A protein surface that mixes charges of both signs poses an awkward chemical problem: a side chain drawn to one residue may be repelled by its neighbour, and any polar group that is buried must first give up its water. Our target, a bacterial phosphoserine phosphatase, offers such a surface, with arginines and carboxylates scattered among hydrophobic residues. The binder is a nanobody. All structures here are predictions, and every effect on binding is computed from them rather than measured.

Target sequence: MRTAYCFDLDGTLTRQELLPLIASSVGLEDEIEVLTQATIDGFLPFDKSFKLRVRLLRDANLEWIHSALRQQVELDPHIQAFISARPRQCFVVTGNLDLWVEPVLERLGVRSFTSRARMRDGCLEGVEEILHKGDAVTSLRGEFERIVAVGEGMNDVPMFEAADLRVAYGGVHVPNRVLTGLSDFVVHEGEALCRLLNML

Starting nanobody: QVQLVESGGGLVQVGGSLRLSCVVSGSVSSTGPIGWYRQAPGKRREMVADILFGGYAEYAGSVKGRFTISRDNAKKTSYLQMNNVKPEDTGVYYCRLSNYYSYWGQGTQVTVSS

Structure prediction before any mutation:
């Protein structure tokens, strides 16, 4: 049976949330946090909030962002080893912007689904497409018979609903309660996650 | 805006070698897989080899052991080294960059002659 393993990026593969790091690298952490919290609290739809956050960071120095991500992002070593053993079965599924998270995706070196930047004259103009994580998982059905989703946050619900097996991962943050309610498994350490994934 | 340009095709004798190149240009994320596909006249386009950004390659059974795919991520370039070529390797070779979307090159002709 050919199985795909779909991993959320922020707070699952990485020990850090990437958008706060991106914002802080250019002195906009407070502004981005206000919009992020408003989105979490339900005052802003995710799509509008994400587009506005991209607009606030539009003119940020991309090399500063990339340098900060290279220096500060930590990958879970057990999950990284799992991916390296099965690179063609593992996928990164993130709503974050492809342009920004490129250095992290390069380090992982496997296929990924991201939100896509709109570029004009070599500069970031805005968001071309916001990733729907459920659609990303569904797109793999032609290639894989079984899909395992791994995530921790509310934004992973569409991915979990589209997957065959759902693993809530609590190795970085406490998993969202709605997500754990949809999950087949809950694990709290990277090594335990990888032992579980090897058995599936 | 995105452009894939293949080069290095041509005439090669049976048992010989040929190296194809594919250069990706334009404002596109280059972290996706780069693949080589081929199409003989009257046949379907088929996968020959594919390589992930991390360097993990996969090959069609018919070319495994004879062809080697590689990529230079800094140059956004993929290479297909074709060794010990056979008449059935004749066809138009296409480069593909894929992630969520697929981008294709124009193709380069490889003709294997006795």
């Amino acid at each position: 049976m050919r199985t795909a393993y779909c991993f959320d990026l922020d707070g699952t593969l990485t020990r850090q949330e990437l958008l706060p790091l991106i914002a802080s690298s250019v002195g906009l952490e407070d502004e981005i946090e206000v919009l992020t919290q408003a989105t979490i609290d339900g005052f802003l739809p995710f799509d509008k909030s994400f587009k506005l956050r991209v607009r606030l960071l539009r003119d940020a120095n991309l090399e500063w962002i990339h340098s900060a991500l290279r220096q500060q992002v930590e990958l879970d070593p057990h999950i990284q080893a799992f991916i390296s053993a099965r690179p063609r079965q593992c996928f990164v599924v993130t709503g974050n912007l492809d342009l920004w998270v490129e250095p992290v995706l390069e380090r992982l070196g496997v296929r990924s689904f991201t939100s896509r930047a709109r570029m004009r004259d070599g500069c970031l103009e805005g968001v071309e497409e916001i990733l729907h994580k459920g659609d990303a998982v569904t797109s793999l059905r032609g290639e894989f018979e079984r899909i395992v989703a791994v995530g921790e946050g509310m934004n992973d619900v569409p991915m979990f609903e589209a997957a065959d097996l759902r693993v809530a991962y609590g190795g970085v943050h406490v998993p969202n309660r709605v997500l754990t309610g949809l999950s087949d498994f809950v694990v709290h350490e990277g090594e335990a996650l990888c032992r579980l994934l090897n058995m599936l | 805006q995105v452009q894939l340009v293949e080069s290095g095709g041509g005439l090669v004798q049976v048992g010989g070698s040929l190296r194809l190149s594919c250069v990706v240009s334009g404002s596109v994320s280059s972290t996706g897989p780069i693949g080589w596909y081929r199409q003989a006249p009257g046949k379907r386009r088929e996968m020959v080899a594919d390589i992930l950004f991390g360097g993990y390659a996969e090959y069609a059974g018919s070319v495994k052991g004879r062809f080697t795919i590689s990529r230079d991520n800094a140059k956004k370039t993929s290479y297909l080294q074709m060794n010990n070529v056979k008449p059935e390797d004749t066809g138009v070779y296409y480069c593909r960059l894929s992630n969520y979307y697929s981008y294709w090159g124009q193709g380069t002709q490889v003709t294997v002659s006795s």

Numbering runs sequentially along each chain, with no antibody scheme. Mutations are always in the binder, and each design is made from, and compared with, the best design so far.

Q: Is T31S+D50E predicted to enhance binding to the target?

A: No, it greatly reduces predicted binding. Binder Thr31, in CDR1, only grazes target Glu102 and Glu106, while Asp50, in CDR2, forms a salt bridge with target Arg88. Glutamate keeps the charge but lengthens the reach, which may spoil that pairing. The variant finds no reliable pose, however, and either mutation could be responsible.

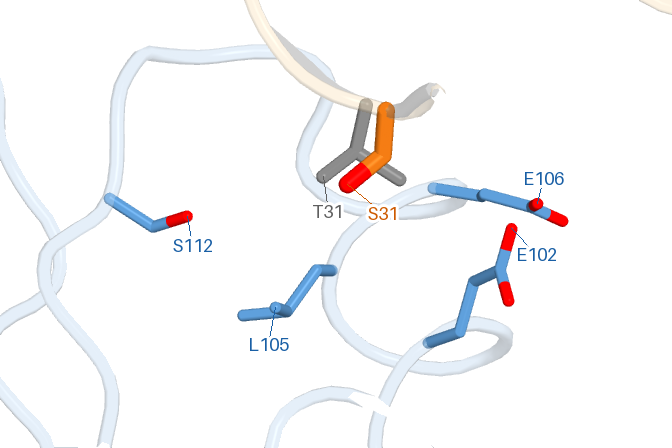
T31S near target Glu102, Leu105, Glu106 and Ser112, with the old side chain gray, the new one orange and target residues blue. Throughout, dashed lines are the polar contacts of just the one model drawn; the text follows the consensus of the predictions, so the two can differ.

Q: Hypothetically, would F53V make this binder worse at binding or better?

A: Much worse, by prediction. The CDR2 ring of Phe53 rests against target Glu106 and Gly109. Valine offers less surface, a possible handicap in this starting context, but the complex is too uncertain to show new contacts.

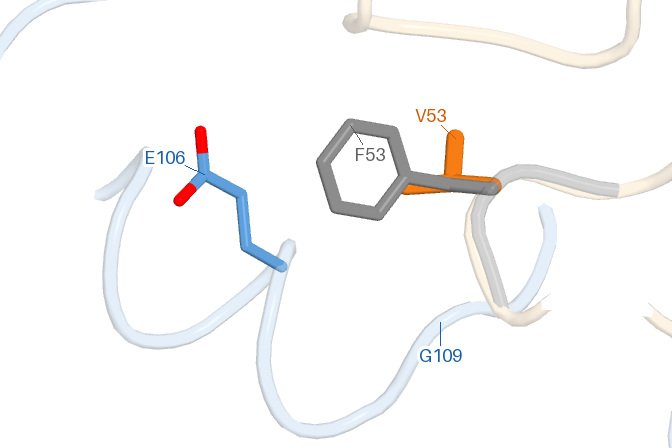
F53V, overlaid on the earlier pose, with target Glu106 and Gly109.

Q: Does T31W+Y56Q lose predicted affinity?

A: Yes, a great deal. Tryptophan adds bulk at the lightly engaged position 31, while glutamine removes a CDR2 ring that lies against target Pro87, at a residue that also makes a backbone hydrogen bond with target Arg88. Crowding or lost packing could matter, but no dependable pose emerges.

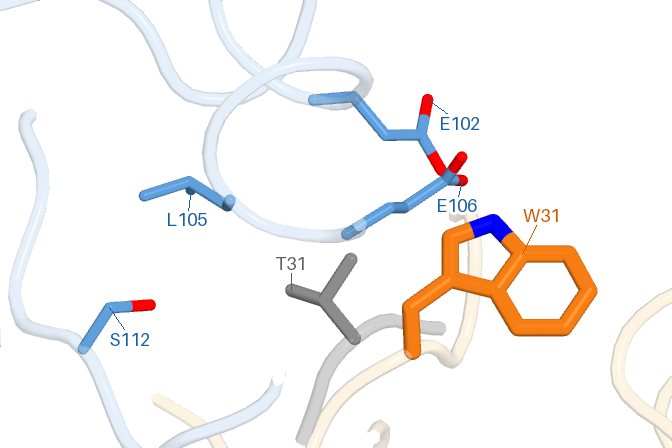
T31W, overlaid on the earlier pose, near target Glu102, Leu105, Glu106 and Ser112.

Q: Is Y101H expected to enhance binding?

A: Yes, predicted binding improves greatly. Tyr101, in CDR3, leans on target Arg116 and hydrogen-bonds to it, whereas the smaller histidine has no consistent partner. Elsewhere, binder Phe53 trades target Gly109 for Glu102 and Leu105, and binder Tyr56 picks up Gly109. The local contacts do not explain the gain; perhaps the nanobody settles better as a whole. We keep Y101H.

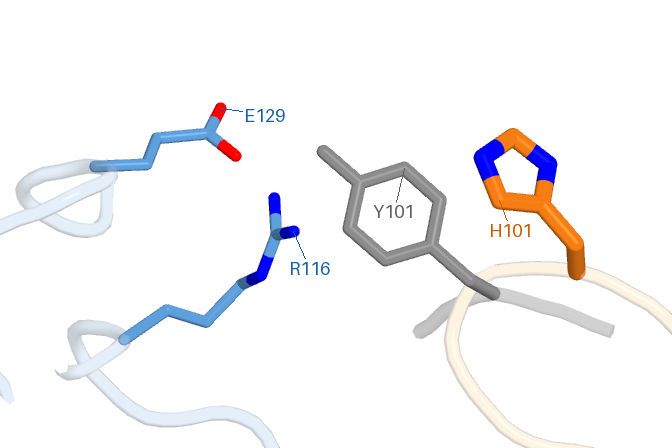
Y101H with target Arg116 and Glu129.

Q: Would F53V+S98E make the binder worse or better?

A: Better, in the prediction. Phe53 lies along target Glu102, Leu105 and Glu106, and valine instead touches Glu106 and Gly109. CDR3 position 98 has no stable contact as either serine or glutamate, and binder Asn73 loses a hydrogen bond to target Glu106. These contacts offer no clear reason. Since F53V alone fared badly earlier, its effect may depend on His101 or Glu98 in the binder. Both mutations carry forward.

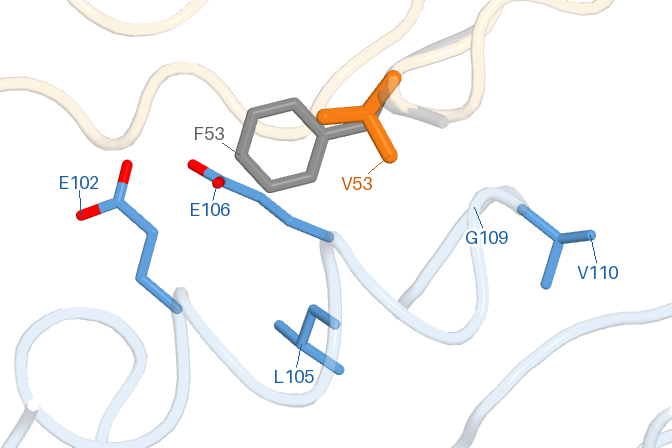
F53V with target Glu102, Leu105, Glu106, Gly109 and Val110.

Q: Does S29F+Y100Q lose predicted affinity?

A: No, it gains predicted affinity. Binder Ser29 touches target Asp98, while phenylalanine there finds no lasting partner. In CDR3, Tyr100 by now hydrogen-bonds to target Asp98 and Thr114 and lies against Arg116. With glutamine the pose shifts: Gln100 nestles against target Phe113 and Leu131 and hydrogen-bonds to Glu129 and the Thr114 backbone. A flexible amide plausibly suits these partly polar, partly greasy strands.

Binder Ser27 also gains target Asp98 and Leu99, and binder Val28 gains Arg116, though a few other packing contacts go. Neither mutation can take sole credit, and both stay.

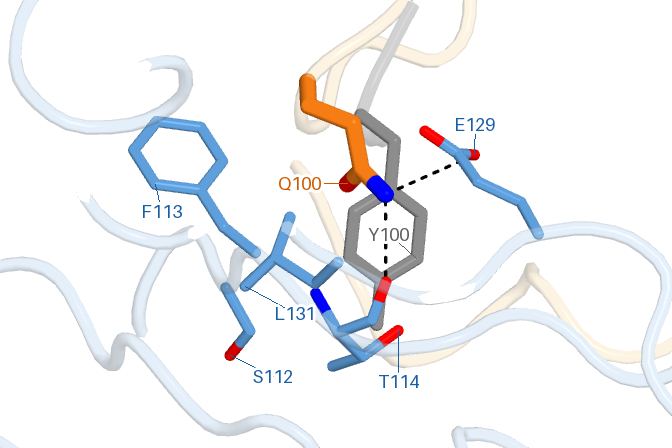
Y100Q, with the old binder overlaid on the new pose, near target Phe113, Thr114, Glu129 and Leu131.

Q: Is V28P+G32H predicted to enhance binding?

A: No, it sharply reduces predicted binding. CDR1 position 28 moves from target Arg116 to Asp98 and Leu99, and position 32 merely brushes Ser112 instead of Arg111. The loop gains hydrogen bonds to target Glu102 but loses those from binder Ser27 to Asp98 and Ser30 to Glu106. Adding proline and removing glycine both restrict the backbone, which may reshape the loop unfavorably.

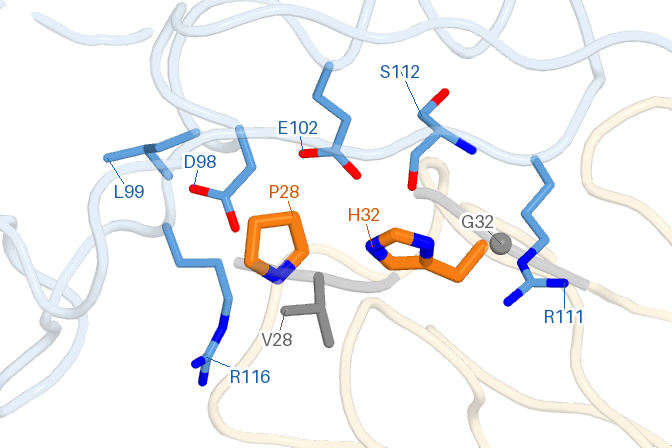
V28P+G32H with target Asp98, Leu99, Glu102, Arg111, Ser112 and Arg116.

Q: Hypothetically, would N99D make the binder worse or better?

A: Worse, by prediction. Asn99, in CDR3, makes a backbone hydrogen bond with target Arg111. Aspartate forms a salt bridge with target Arg116 instead, while binder Ser30 loses its bond to Glu106 and Tyr56 its packing on Arg88. The new ion pair apparently cannot repay those losses.

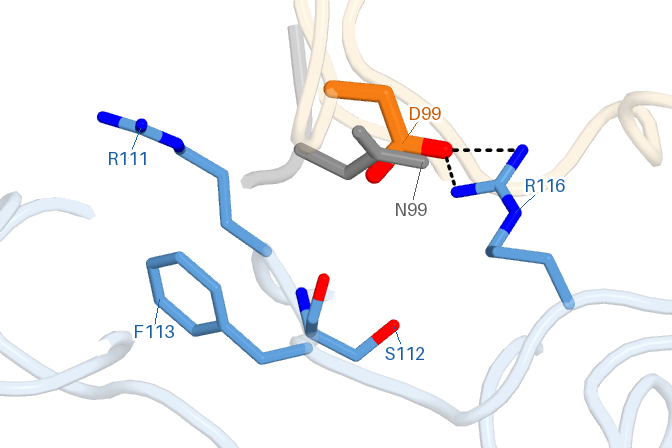
N99D with target Arg111, Ser112, Phe113 and Arg116.

Q: Does D50L+Q100R lose predicted affinity?

A: Yes, heavily. Leucine cannot make Asp50's salt bridge with target Arg88, and arginine puts a long cation where Gln100 fits among target Phe113, Thr114, Glu129 and Leu131. Either could be costly, and no trustworthy pose remains to distinguish them.

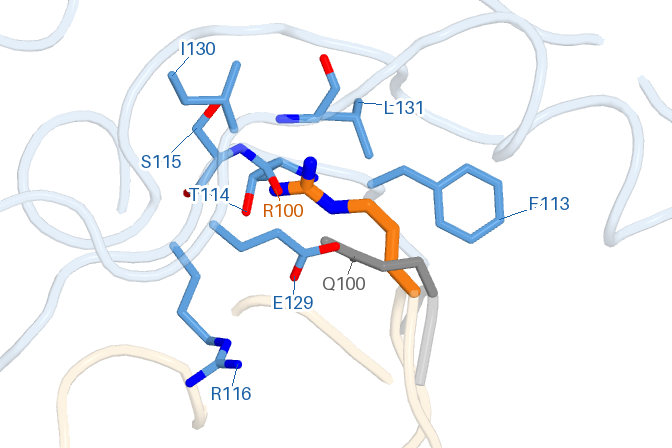
Q100R, overlaid on the earlier pose, near target Phe113, Thr114, Arg116, Glu129 and Leu131.

Q: Is P33Y expected to enhance binding?

A: No, predicted binding is essentially unaltered. Proline and tyrosine at this CDR1 position both rest against target Arg111, although binder Gln100 loses touch with Leu131. The site seems to tolerate a larger ring without rewarding it, and Pro33 stays.

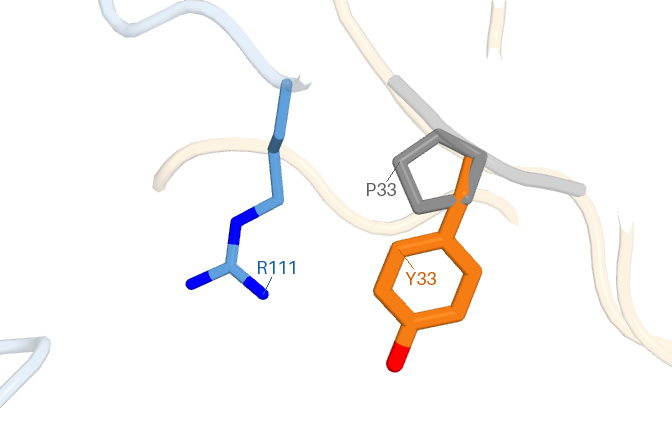
P33Y with target Arg111.

Q: Would T31D make the binder worse or better?

A: Much worse, as modelled. In the present pose, binder Thr31 makes a backbone-to-backbone hydrogen bond with target Ser112. Aspartate retains it and adds a salt bridge with target Arg116, but sits close to the like-charged target Asp98. Binder Ser27 lets go of Asp98 and Leu99, and Val28 leaves Arg116. Repulsion and the rearranged loop probably outweigh the attraction.

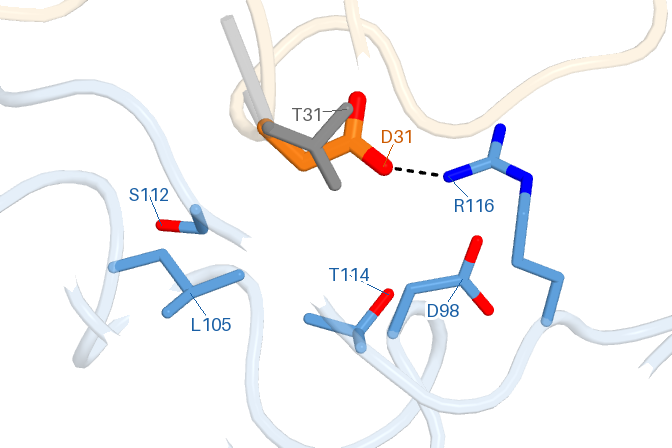
T31D with target Asp98, Ser112, Thr114 and Arg116.

Q: Does V53F+Q100Y lose predicted affinity?

A: Yes, a large amount, although both residues are those of the starting nanobody. Position 53 exchanges target Gly109 for Glu102, Leu105 and Glu106, while binder Ser30 loses Glu106. Tyr100 still touches target Phe113 and Leu131 and reaches Ala136, but lacks glutamine's hydrogen bonds to Thr114 and Glu129. Extra aromatic packing seems a poor trade for these polar contacts, though the two effects cannot be separated.

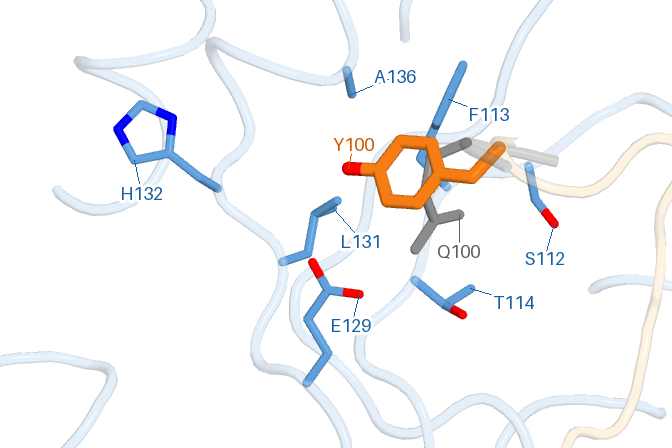
Q100Y with target Phe113, Thr114, Glu129, Leu131 and Ala136.

Q: Is G32L+E98N predicted to enhance binding?

A: No, predicted binding falls steeply. Binder Gly32 skims target Arg111, and leucine makes no persistent contact. Binder Glu98, which in this pose lies against Arg111 and forms a salt bridge with it, becomes an asparagine that scarcely reaches it. Binder Ser27 and Val28 also lose their former partners, so the cost could come from CDR1, CDR3 or both.

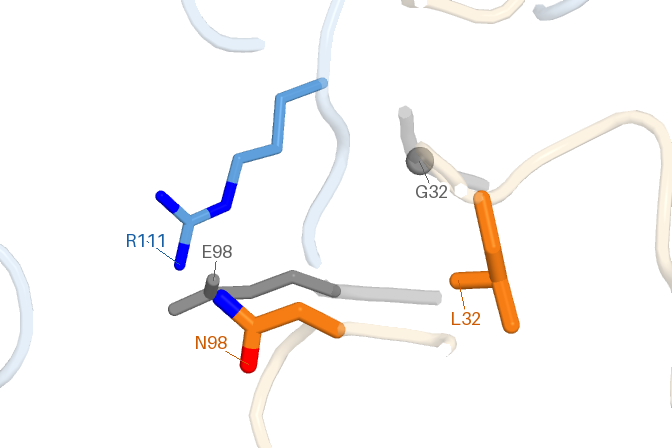
G32L+E98N with target Arg111.

Q: Hypothetically, would D50Q make the binder worse or better?

A: Far worse, by prediction. The neutral amide loses the salt bridge with target Arg88 and finds no steady replacement. Binder Leu52 also loses its packing on Arg88, and Tyr56 its backbone hydrogen bond. This single mutation suggests that Asp50 anchors a whole cluster, and the earlier glutamate design hints that length matters along with charge.

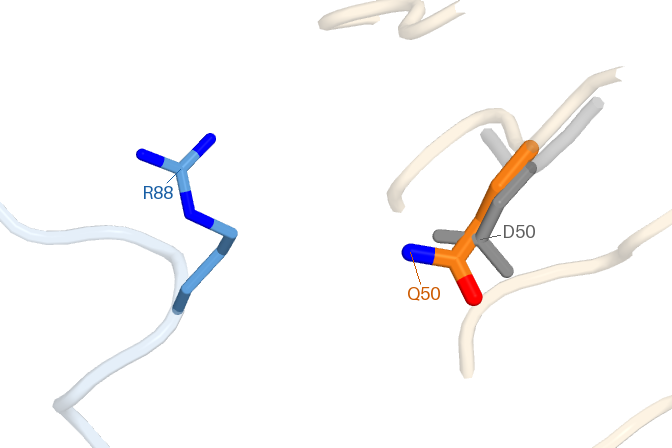
D50Q with target Arg88.

Q: Does G54S+E58L lose predicted affinity?

A: Yes, the predicted loss is large. In CDR2, Ser54 preserves glycine's backbone hydrogen bond with target Gly109 and adds some packing. Leu58 still touches target Arg88 but cannot form glutamate's salt bridge, and binder Tyr56 loses its hold on that arginine. The missing charge is a likely cause, though serine may also strain the loop.

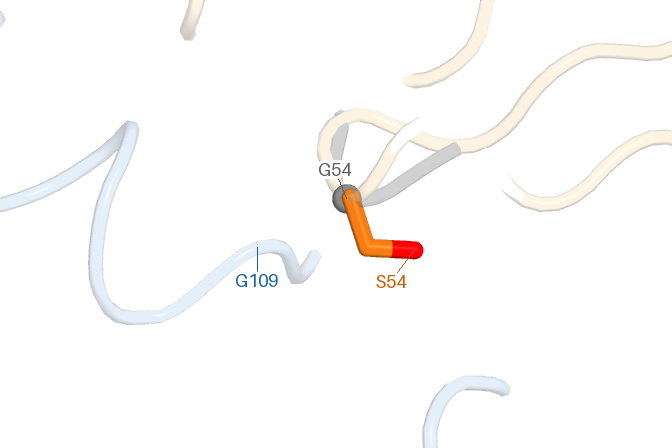
G54S with target Gly109.

Q: Is E98Q expected to enhance binding?

A: No, predicted binding stays about level. Glutamine keeps the packing against target Arg111, giving up both the salt bridge and an unfavorable approach to target Glu143. These changes may cancel, suggesting that charge is optional here. The binder retains Glu98.

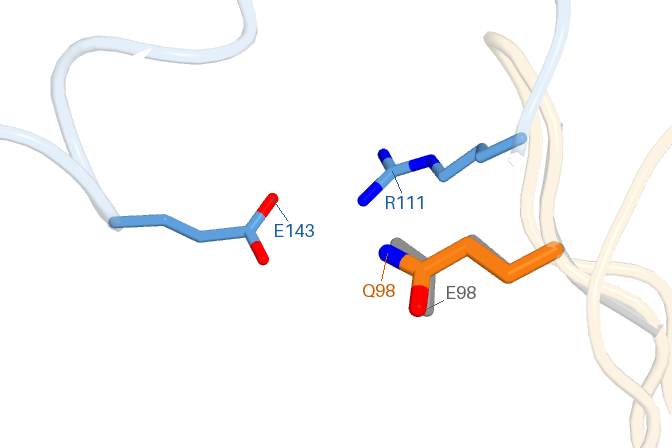
E98Q with target Arg111 and Glu143.

Q: Would S27V+T31E make the binder worse or better?

A: Worse, according to the prediction. Binder Ser27 hydrogen-bonds to target Asp98 and touches Leu99 and Met119; valine, lacking a hydroxyl, only grazes Met119. Glu31 keeps the backbone bond with target Ser112 but presses a negative charge against Asp98. Both mutations plausibly hurt, and the second echoes T31D.

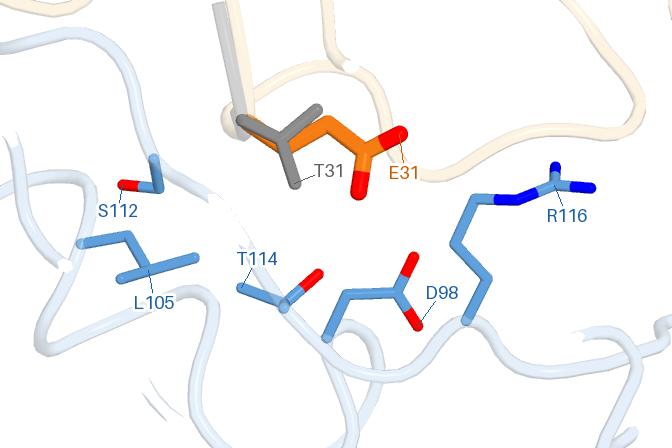
T31E with target Asp98, Ser112, Thr114 and Arg116.

Q: Does Y103K lose predicted affinity?

A: Yes, predicted affinity drops. Tyr103, at the end of CDR3, hydrogen-bonds to target Arg116. Lysine makes no stable contact, perhaps because one cation avoids the other. Binder Val28 also leaves Arg116, and Ser27 loses target Asp98 and Leu99.

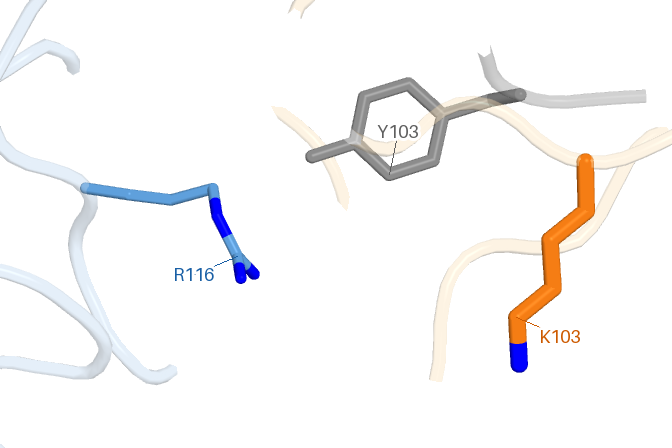
Y103K with target Arg116.

The best design overall carries S29F+F53V+S98E+Y100Q+Y101H. It is predicted to bind far better than the starting nanobody, with a confidently modelled interface in which binder His101 now hydrogen-bonds to target Glu129.

Final nanobody: QVQLVESGGGLVQVGGSLRLSCVVSGSVFSTGPIGWYRQAPGKRREMVADILVGGYAEYAGSVKGRFTISRDNAKKTSYLQMNNVKPEDTGVYYCRLENQHSYWGQGTQVTVSS

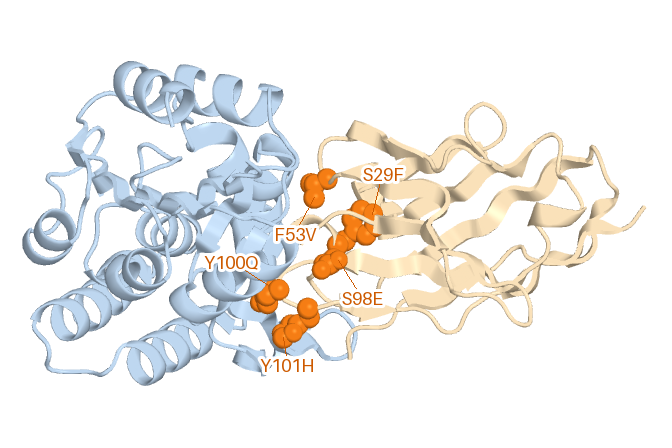
The whole final complex, with the target pale blue, the binder pale orange and side chains that differ from the start as orange spheres.

What does this target want from a binder? The predictions favor carboxylates around target Arg88, most clearly Asp50 and probably Glu58, supported by packing from binder Leu52 and Tyr56. Along the target's strands they favor an amide at binder position 100, reaching Thr114 and Glu129, with histidine at 101, neutral Asn99, and Tyr103 facing target Arg116. Valine suits binder position 53 only in the later context. Position 33 accepts proline or tyrosine, and position 98 glutamate or glutamine.

In CDR1, the predictions favor small, neutral residues at the contact points: the hydroxyls of Ser27 and Ser30 for target Asp98 and Glu106, Val28 against Arg116, and Thr31 pairing with the Ser112 backbone. The binder's glycines at 32 and 54 look safest left alone, though neither is tested singly. The things to avoid are stripping charge from around target Arg88, placing an acid beside target Asp98, offering lysine to Arg116 from position 103, and adding a salt bridge that disturbs the contacts already in place.